# Designing a minibinder against a bacterial cupin barrel protein

The target is a bacterial protein containing a Cupin 2 conserved barrel domain. The binding site combines strand residues near its N-terminus with neighboring loops, including a stretch where hydrophobic and acidic side chains alternate.

Target sequence: MEMKEFYYENGIRVSLFNLDHKAVPFHFHQTVSDMIYCSKGSIKIELPEIGGLYKVATGNVFQIPPRVKHRFANGEENGQASRYVLLQLGCFDIEFLDDTSSLQDMLKETELKLDSSTPVYIENRKDEILTLANKFSRNKPDVLTNEENNDVVEALKLFASEGITSPYPDKRAVIA

The starting design is a helical minibinder of 76 residues: SEVDEPRIMFGDQLLMNLERKVRRSGNRDFERRFRDIERTFERIKRNPRATKREFKDVMDAMIDLNEEVEEFLRRQ

Predicted structure:
């Protein structure tokens, strides 16, 4: 697992993850909205509160609202590492879950109030996100490879140009 | 230790970002608080008996200091 944070200013945090056999363990954020873009392989997202398992393939985006418990894992079984770009909006916080054996208690709230997670700041911050995409396109952060930086620039442009579709509440197919 | 590798990686990343902001602030009180947090986190990483509570407390301290440093920088 590699985790690369290269920007966190004024409630905009940008990071990149390369996942192999280790997962980002179950956690949630009180105030942060997560937006991910899978740039390589696939990302398996586990949402115990709705009994959901999603596979986010290369080229696709996924949103996780604040206060939703989630886990990120590599969706590839062939030993290929997967990559995603993470954009987080809000004042960053993280709460790791201590007892993952209690997943059934975490599933009690299967009907999530996704409408309350619509961030007003996304509309007001599109120009900031595009400005960051242009900044990184012209001046790559040292921690990123050229390929990784291209993935970040593409992700930020996509996040700024399209309304991000959340699968919440998602009754569509769940892929294990 | 109750503190696994992914938790340590999150702590390392938050600590690195916080150090950059603290240096940019030029504020000696922030620098002292940062060094205390850094020492605490390094002790947690080396302690085979480190608890999830100790990790949570140092992570919360990083998050709290970051909010204070960012507010300070906005007022500059």
């Amino acid at each position: 697992m590699e985790m690369k944070e290269f920007y966190y200013e004024n409630g905009i945090r940008v990071s990149l993850f390369n996942l192999d056999h280790k997962a980002v363990p179950f956690h949630f954020h009180q105030t942060v909205s997560d937006m991910i873009y899978c740039s390589k392989g696939s990302i398996k997202i586990e949402l115990p509160e709705i009994g959901g398992l999603y596979k986010v393939a290369t080229g696709n985006v996924f949103q996780i609202p604040p206060r939703v418990k989630h886990r990120f894992a590599n969706g590839e079984e062939n030993g290929q590492a997967s990559r995603y770009v993470l954009l987080q909006l809000g004042c960053f916080d993280i709460e790791f879950l201590d007892d993952t054996s209690s997943l059934q208690d975490m599933l009690k709230e299967t009907e999530l109030k996704l409408d309350s997670s619509t961030p007003v700041y996304i509309e007001n911050r599109k120009d900031e996100i595009l400005t960051l995409a242009n900044k990184f396109s012209r001046n790559k952060p040292d921690v990123l490879t050229n390929e990784e930086n291209n993935d970040v620039v593409e992700a930020l442009k996509l996040f700024a140009s399209e309304g991000i579709t959340s699968p919440y509440p998602d009754k569509r197919a769940v892929i294990a | 230790s109750e503190v696994d590798e992914p938790r340590i990686m999150f702590g390392d990343q938050l600590l690195m970002n916080l150090e950059r902001k603290v240096r940019r602030s030029g504020n000696r009180d922030f620098e002292r608080r940062f060094r205390d947090i850094e020492r605490t986190f390094e002790r947690i990483k080396r302690n085979p008996r480190a608890t999830k509570r100790e990790f949570k407390d140092v992570m919360d301290a990083m998050i709290d200091l970051n909010e204070e440093v960012e507010e300070f920088l906005r007022r500059q």

All structures and outcomes here come from computational prediction, and none has been tested experimentally.

At the start, the binder's helix 1 runs across the target's Met1 to Glu9 and reaches Lys22, Val24 and Pro25. Helix 3 lies along the target's Cys91 to Asp98 loop, which helix 1 also touches. Each step makes one or more substitutions in the template, meaning the best design so far, and is judged against it. Substituted residues always belong to the binder.

## Where the two helices meet the target's loops

The first step puts isoleucine in place of Leu14 and serine in place of Glu70, and is predicted to weaken binding greatly. In the template, Leu14 rests against the target's Phe92, while Glu70 sits near the like-charged target Glu9. The variant cannot be placed reliably on the target. Removing a repulsion should be harmless, so suspicion falls on isoleucine's different branching, but the two substitutions are not tested separately.

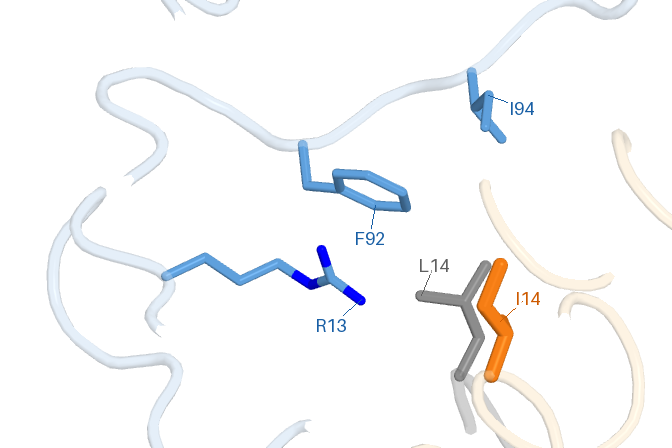
Isoleucine in place of Leu14 near the target's Arg13, Phe92 and Ile94, with the old side chain gray, the new one orange and target residues blue. In every panel, a dashed line is a polar contact in that particular model; the text goes by what most predictions agree on, which may be fewer bonds.

With histidine in place of Arg7 and isoleucine in place of Glu67, predicted binding is essentially unchanged. His7 still leans on the target's Phe96 but lacks arginine's hydrogen bond to the backbone of target Leu97. Ile67 touches the target's Cys91, as glutamate does. Both positions seem to have some latitude, and the template stays as it is.

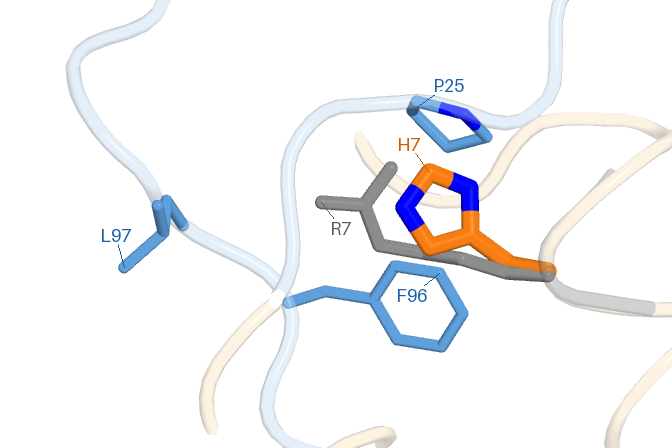
Histidine in place of Arg7, with the target's Pro25, Phe96 and Leu97.

Next come histidine in place of Phe10, alanine in place of Ile63 and methionine in place of Arg74, a combination the calculation strongly disfavors. No dependable binding mode emerges. Phe10 normally sits among the target's Met3, Phe17, Val24, Ile94 and Phe96, a greasy patch that probably suits polar histidine poorly. Alanine also removes most of the side chain that meets target Asp93, whereas Arg74 only grazes target Asn10.

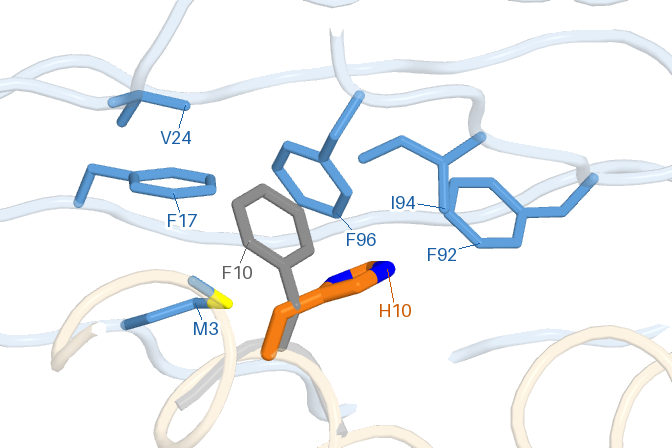
Histidine in place of Phe10, overlaid on the template's pose, with the target's Met3, Phe17, Val24, Phe92, Ile94 and Phe96.

Aspartate in place of Glu5, on its own, is predicted to bind much worse. The binder's Glu5 forms a salt bridge with the target's Lys22, but aspartate, one methylene shorter, holds no steady contact. The binder's Asp4 takes over the pairing, and its Lys52 trades a backbone hydrogen bond to target Asp98 for a salt bridge. Neither makes up the loss, which suggests that reach matters at position 5 as well as charge.

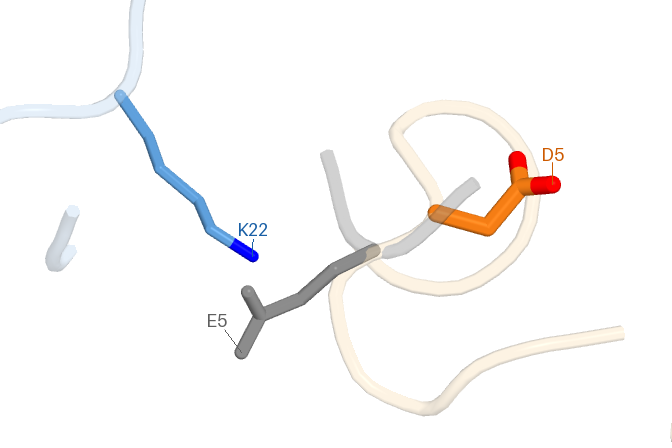
Aspartate in place of Glu5, with the target's Lys22.

Tryptophan in place of Met59 leaves predicted binding about where it was. Methionine only brushes the target's Ile94, while the indole lies against Phe92 and Ile94 and hydrogen bonds to Asp93. Its neighbors adjust: binder Phe10 gains the target's Phe92, and Leu14 moves from that ring to target Tyr8. Binder Arg7 and Lys52 lose their hydrogen bonds to the target backbone, though Arg7 gains a salt bridge with target Asp98. The gains and losses appear to cancel, and tryptophan is not kept.

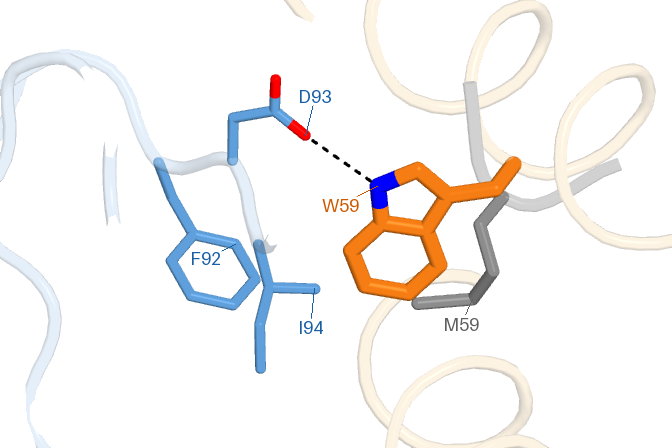
Tryptophan in place of Met59, with the target's Phe92, Asp93 and Ile94.

A step combining asparagine in place of Met9, tyrosine in place of Phe55 and tryptophan in place of Ile63 is heavily disfavored by the calculation. The variant has no trustworthy pose, so only the old contacts offer clues. Met9 covers the target's Met1, Glu2 and Met3, Phe55 meets its Phe96, and Ile63 meets its Asp93. Added polarity at the first two positions or crowding at the third could each be responsible.

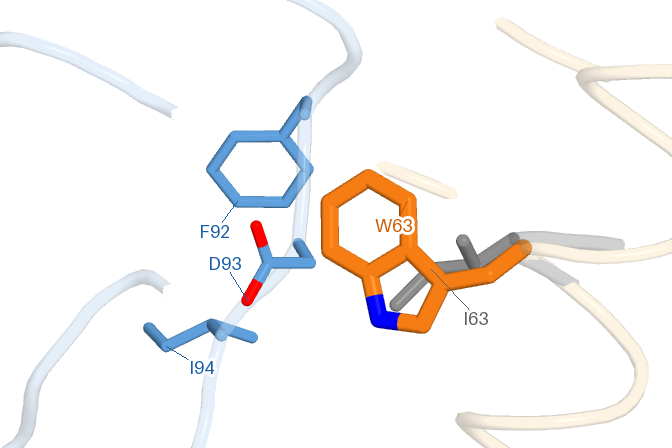
Tryptophan in place of Ile63, overlaid on the template's pose, with the target's Phe92, Asp93 and Ile94.

## Helix 1 along the target's N-terminal strand

Phenylalanine in place of Asn17, together with valine in place of Met59, is predicted to weaken binding. The binder docks differently. Asn17 lies against the target's Glu5 and Tyr8, but the new ring ends up on Pro25, Phe96, Leu97 and Asp98, and Val59 just grazes target Met3. A large aromatic may fit badly against the strand, although valine could also contribute.

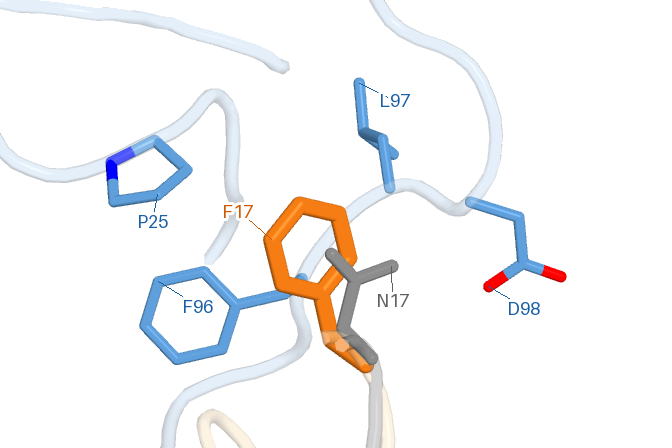
Phenylalanine in place of Asn17, with the old binder overlaid on the new pose and the target's Pro25, Phe96, Leu97 and Asp98.

The design with glycine in place of Gln13 is also predicted to bind worse. Glutamine hydrogen bonds to the backbone of the target's Met3 and Glu5 and rests on Met3. Glycine can do none of this with a side chain, and it tends to destabilize helices. The pose changes, leaving Gly13 in faint contact with target Phe96, so Gln13 probably helps hold helix 1 in register with the strand.

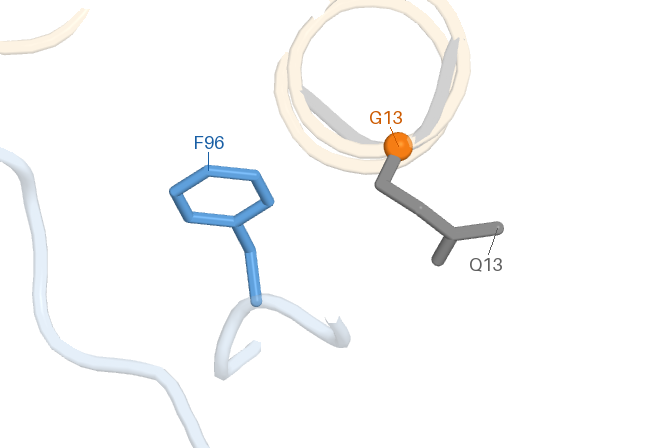
Glycine in place of Gln13, with the old binder overlaid on the new pose and the target's Phe96.

Isoleucine in place of Met9 is predicted to strengthen binding. Of the target's Met1, Glu2 and Met3, the new side chain retains only Met1. However, binder Phe10 now reaches Met1 too, and binder Asn66 settles against target Tyr8. A compact hydrophobic residue may let the binder seat better while touching less itself. Ile9 is carried forward in the new template.

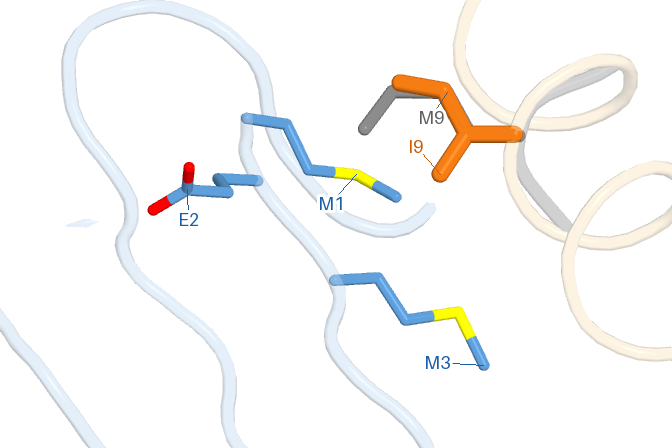
Isoleucine in place of Met9, with the target's Met1, Glu2 and Met3.

Aspartate in place of Glu5, methionine in place of Arg7 and asparagine in place of Leu14 are together predicted to weaken binding sharply. Asp5 hardly reaches the target's Lys22. Met7 keeps target Phe96 but loses the hydrogen bond to Leu97, and Asn14 exchanges packing on target Phe92 for a hydrogen bond to target Arg13. Binder Gln13 also loses its bond to the backbone of target Glu5, and new contacts from helix 3 do not compensate. Since Asp5 is costly alone, the share of the other two substitutions is unclear.

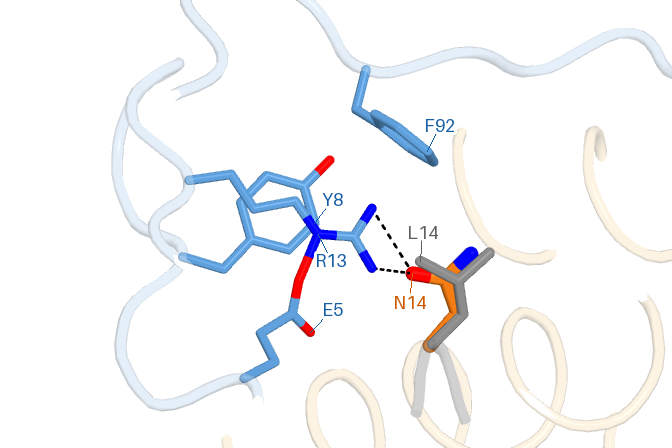
Asparagine in place of Leu14, with the target's Glu5, Tyr8, Arg13 and Phe92.

The following step, isoleucine in place of Phe10 with threonine in place of Asn17, is favored by the calculation. Ile10 keeps the target's Met1, Met3 and Phe96 but gives up its Phe17, Val24 and Ile94. Thr17 hydrogen bonds to and rests on target Glu5, just as asparagine does in the template, and binder Arg7 gains contact with target Pro25. The contacts do not clearly explain the improvement or assign it to either substitution, but position 10 evidently need not be aromatic. Both join the template.

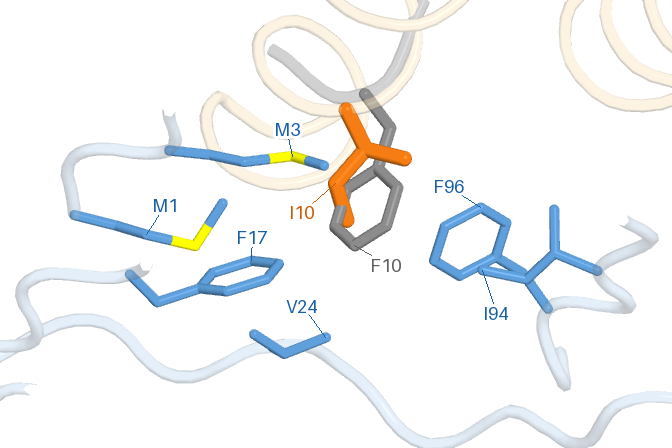
Isoleucine in place of Phe10, with the target's Met1, Met3, Phe17, Val24, Ile94 and Phe96.

## The charged rim and helix 3

Glutamate in place of Arg20 plus methionine in place of Phe55 gives a design predicted to bind worse. Arg20 only skims the target's Glu5, but Glu20 brings negative charge close to target Glu9, as binder Glu70 now does too. Met55 fails to hold the target's Phe96, although binder Met59 moves onto it. Helix 1 loses packing on target Lys22 and Pro25, while its Arg7 gains a salt bridge with Asp98. Repulsion and the missing aromatic contact are both plausible causes.

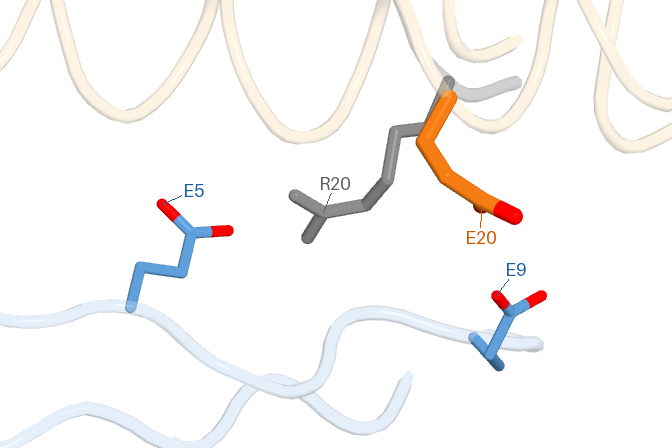
Glutamate in place of Arg20, with the target's Glu5 and Glu9.

Arginine in place of Glu19, serine in place of Lys52 and glutamine in place of Lys56 are jointly predicted to strengthen binding. Position 19 has no steady target contact before or after. Ser52 hydrogen bonds to the target's Asp98, where lysine merely rests against it. Gln56 gives up the salt bridge with target Glu95, but packs against that residue and hydrogen bonds to the backbone of Ile94 and Phe96. Binder Arg7 gains a salt bridge with target Asp98, though binder Glu2 also comes near that like charge. An amide can both donate and accept hydrogen bonds, which may suit this exposed backbone, but the credit belongs to the set. All three enter the template.

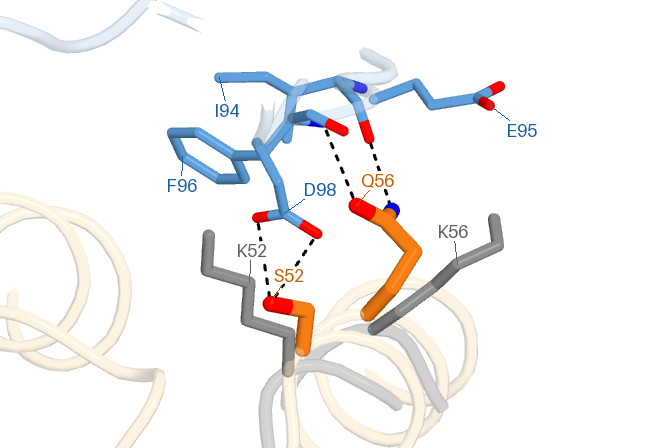
Glutamine in place of Lys56 and serine in place of Lys52, with the target's Ile94, Glu95, Phe96 and Asp98.

With tyrosine in place of Met59 and alanine in place of Glu67, the design is predicted to bind far worse. Tyr59 presses on the target's Phe96, which methionine only brushes, and binder Phe55 loses its contact there. Ala67 scarcely reaches target Cys91, and binder Arg7 leaves target Pro25. Tryptophan at 59 is tolerated in an earlier template, so bulk alone is an unlikely explanation. Competition for Phe96 or the shortened side chain at 67 may be to blame.

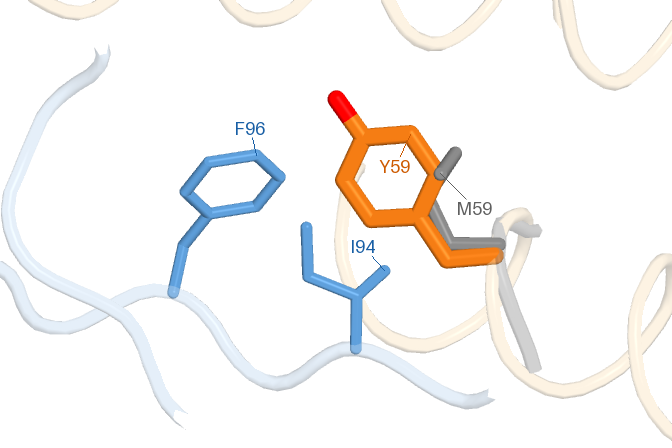
Tyrosine in place of Met59, with the target's Ile94 and Phe96.

Another step introduces isoleucine in place of Gln13, tyrosine in place of Ser52 and tyrosine in place of Gln56, and the calculation strongly disfavors it. No convincing complex is predicted. The replaced residues all make hydrogen bonds to the target: Gln13 to the backbone of Glu5, Ser52 to Asp98, and Gln56 to the backbone of Ile94 and Phe96. Isoleucine's side chain cannot form such bonds, and tyrosine is probably too large to reproduce them.

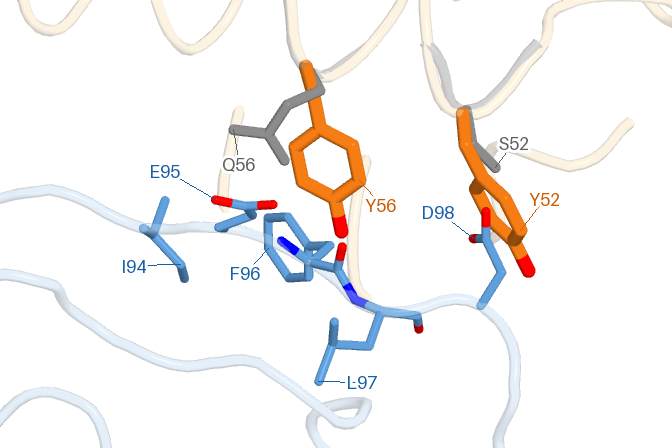
Tyrosine in place of both Gln56 and Ser52, overlaid on the template's pose, with the target's Ile94, Glu95, Phe96, Leu97 and Asp98.

Methionine in place of Asp4, aspartate in place of Glu5 and asparagine in place of Lys21 are predicted to weaken binding severely. Again the pose is uncertain. Asp4 has no steady contact in the template, but it is the residue that picks up the target's Lys22 when Glu5 alone is shortened, and methionine removes that fallback. Asparagine may also be too short to mimic Lys21, which lies on target Tyr8 and hydrogen bonds to its backbone.

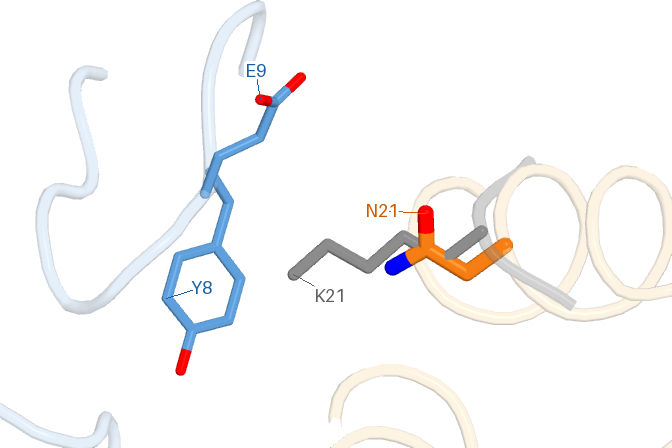
Asparagine in place of Lys21, with the target's Tyr8 and Glu9.

## The whole interface and what the target wants

The best design carries Ile9, Ile10, Thr17, Arg19, Ser52 and Gln56. It is predicted to bind far better than the start, with a confidently modelled interface.

Final sequence: SEVDEPRIIIGDQLLMTLRRKVRRSGNRDFERRFRDIERTFERIKRNPRATSREFQDVMDAMIDLNEEVEEFLRRQ

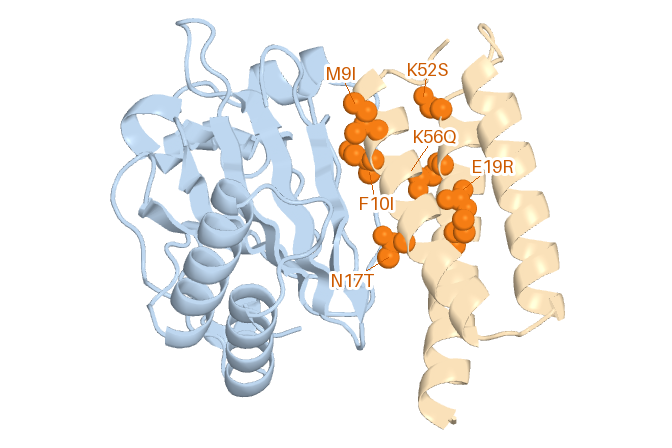
The final complex, with the target pale blue, the binder pale orange and the side chains that differ from the start shown as orange spheres.

On helix 1, the predictions favor compact hydrophobic residues at 9 and 10, against the target's Met1, Met3 and Phe96, flanked by polar anchors. Single substitutions support glutamate at 5, long enough to reach target Lys22, and glutamine at 13, bonded to the strand backbone. The favored design also has a small polar residue at 17 by target Glu5, and retains Leu14 on target Phe92, Lys21 on Tyr8 and Arg24 paired with Glu9.

Along the target's Cys91 to Asp98 loop, the predictions favor Phe55 and Arg7 against Phe96, a medium-sized hydrophobic residue at 63, and neutral hydrogen-bonding side chains at 52 and 56. Most of these preferences rest on combined substitutions and are less certain.

The calculations argue most directly against aspartate at 5 and glycine at 13. More tentatively, they disfavor polar residues at 9, 10 and 14, aromatics at 17, 52 and 56, and extra negative charge near the target's Glu9. Filling space at 59 brings no predicted gain, so a larger contact surface is not enough on this target.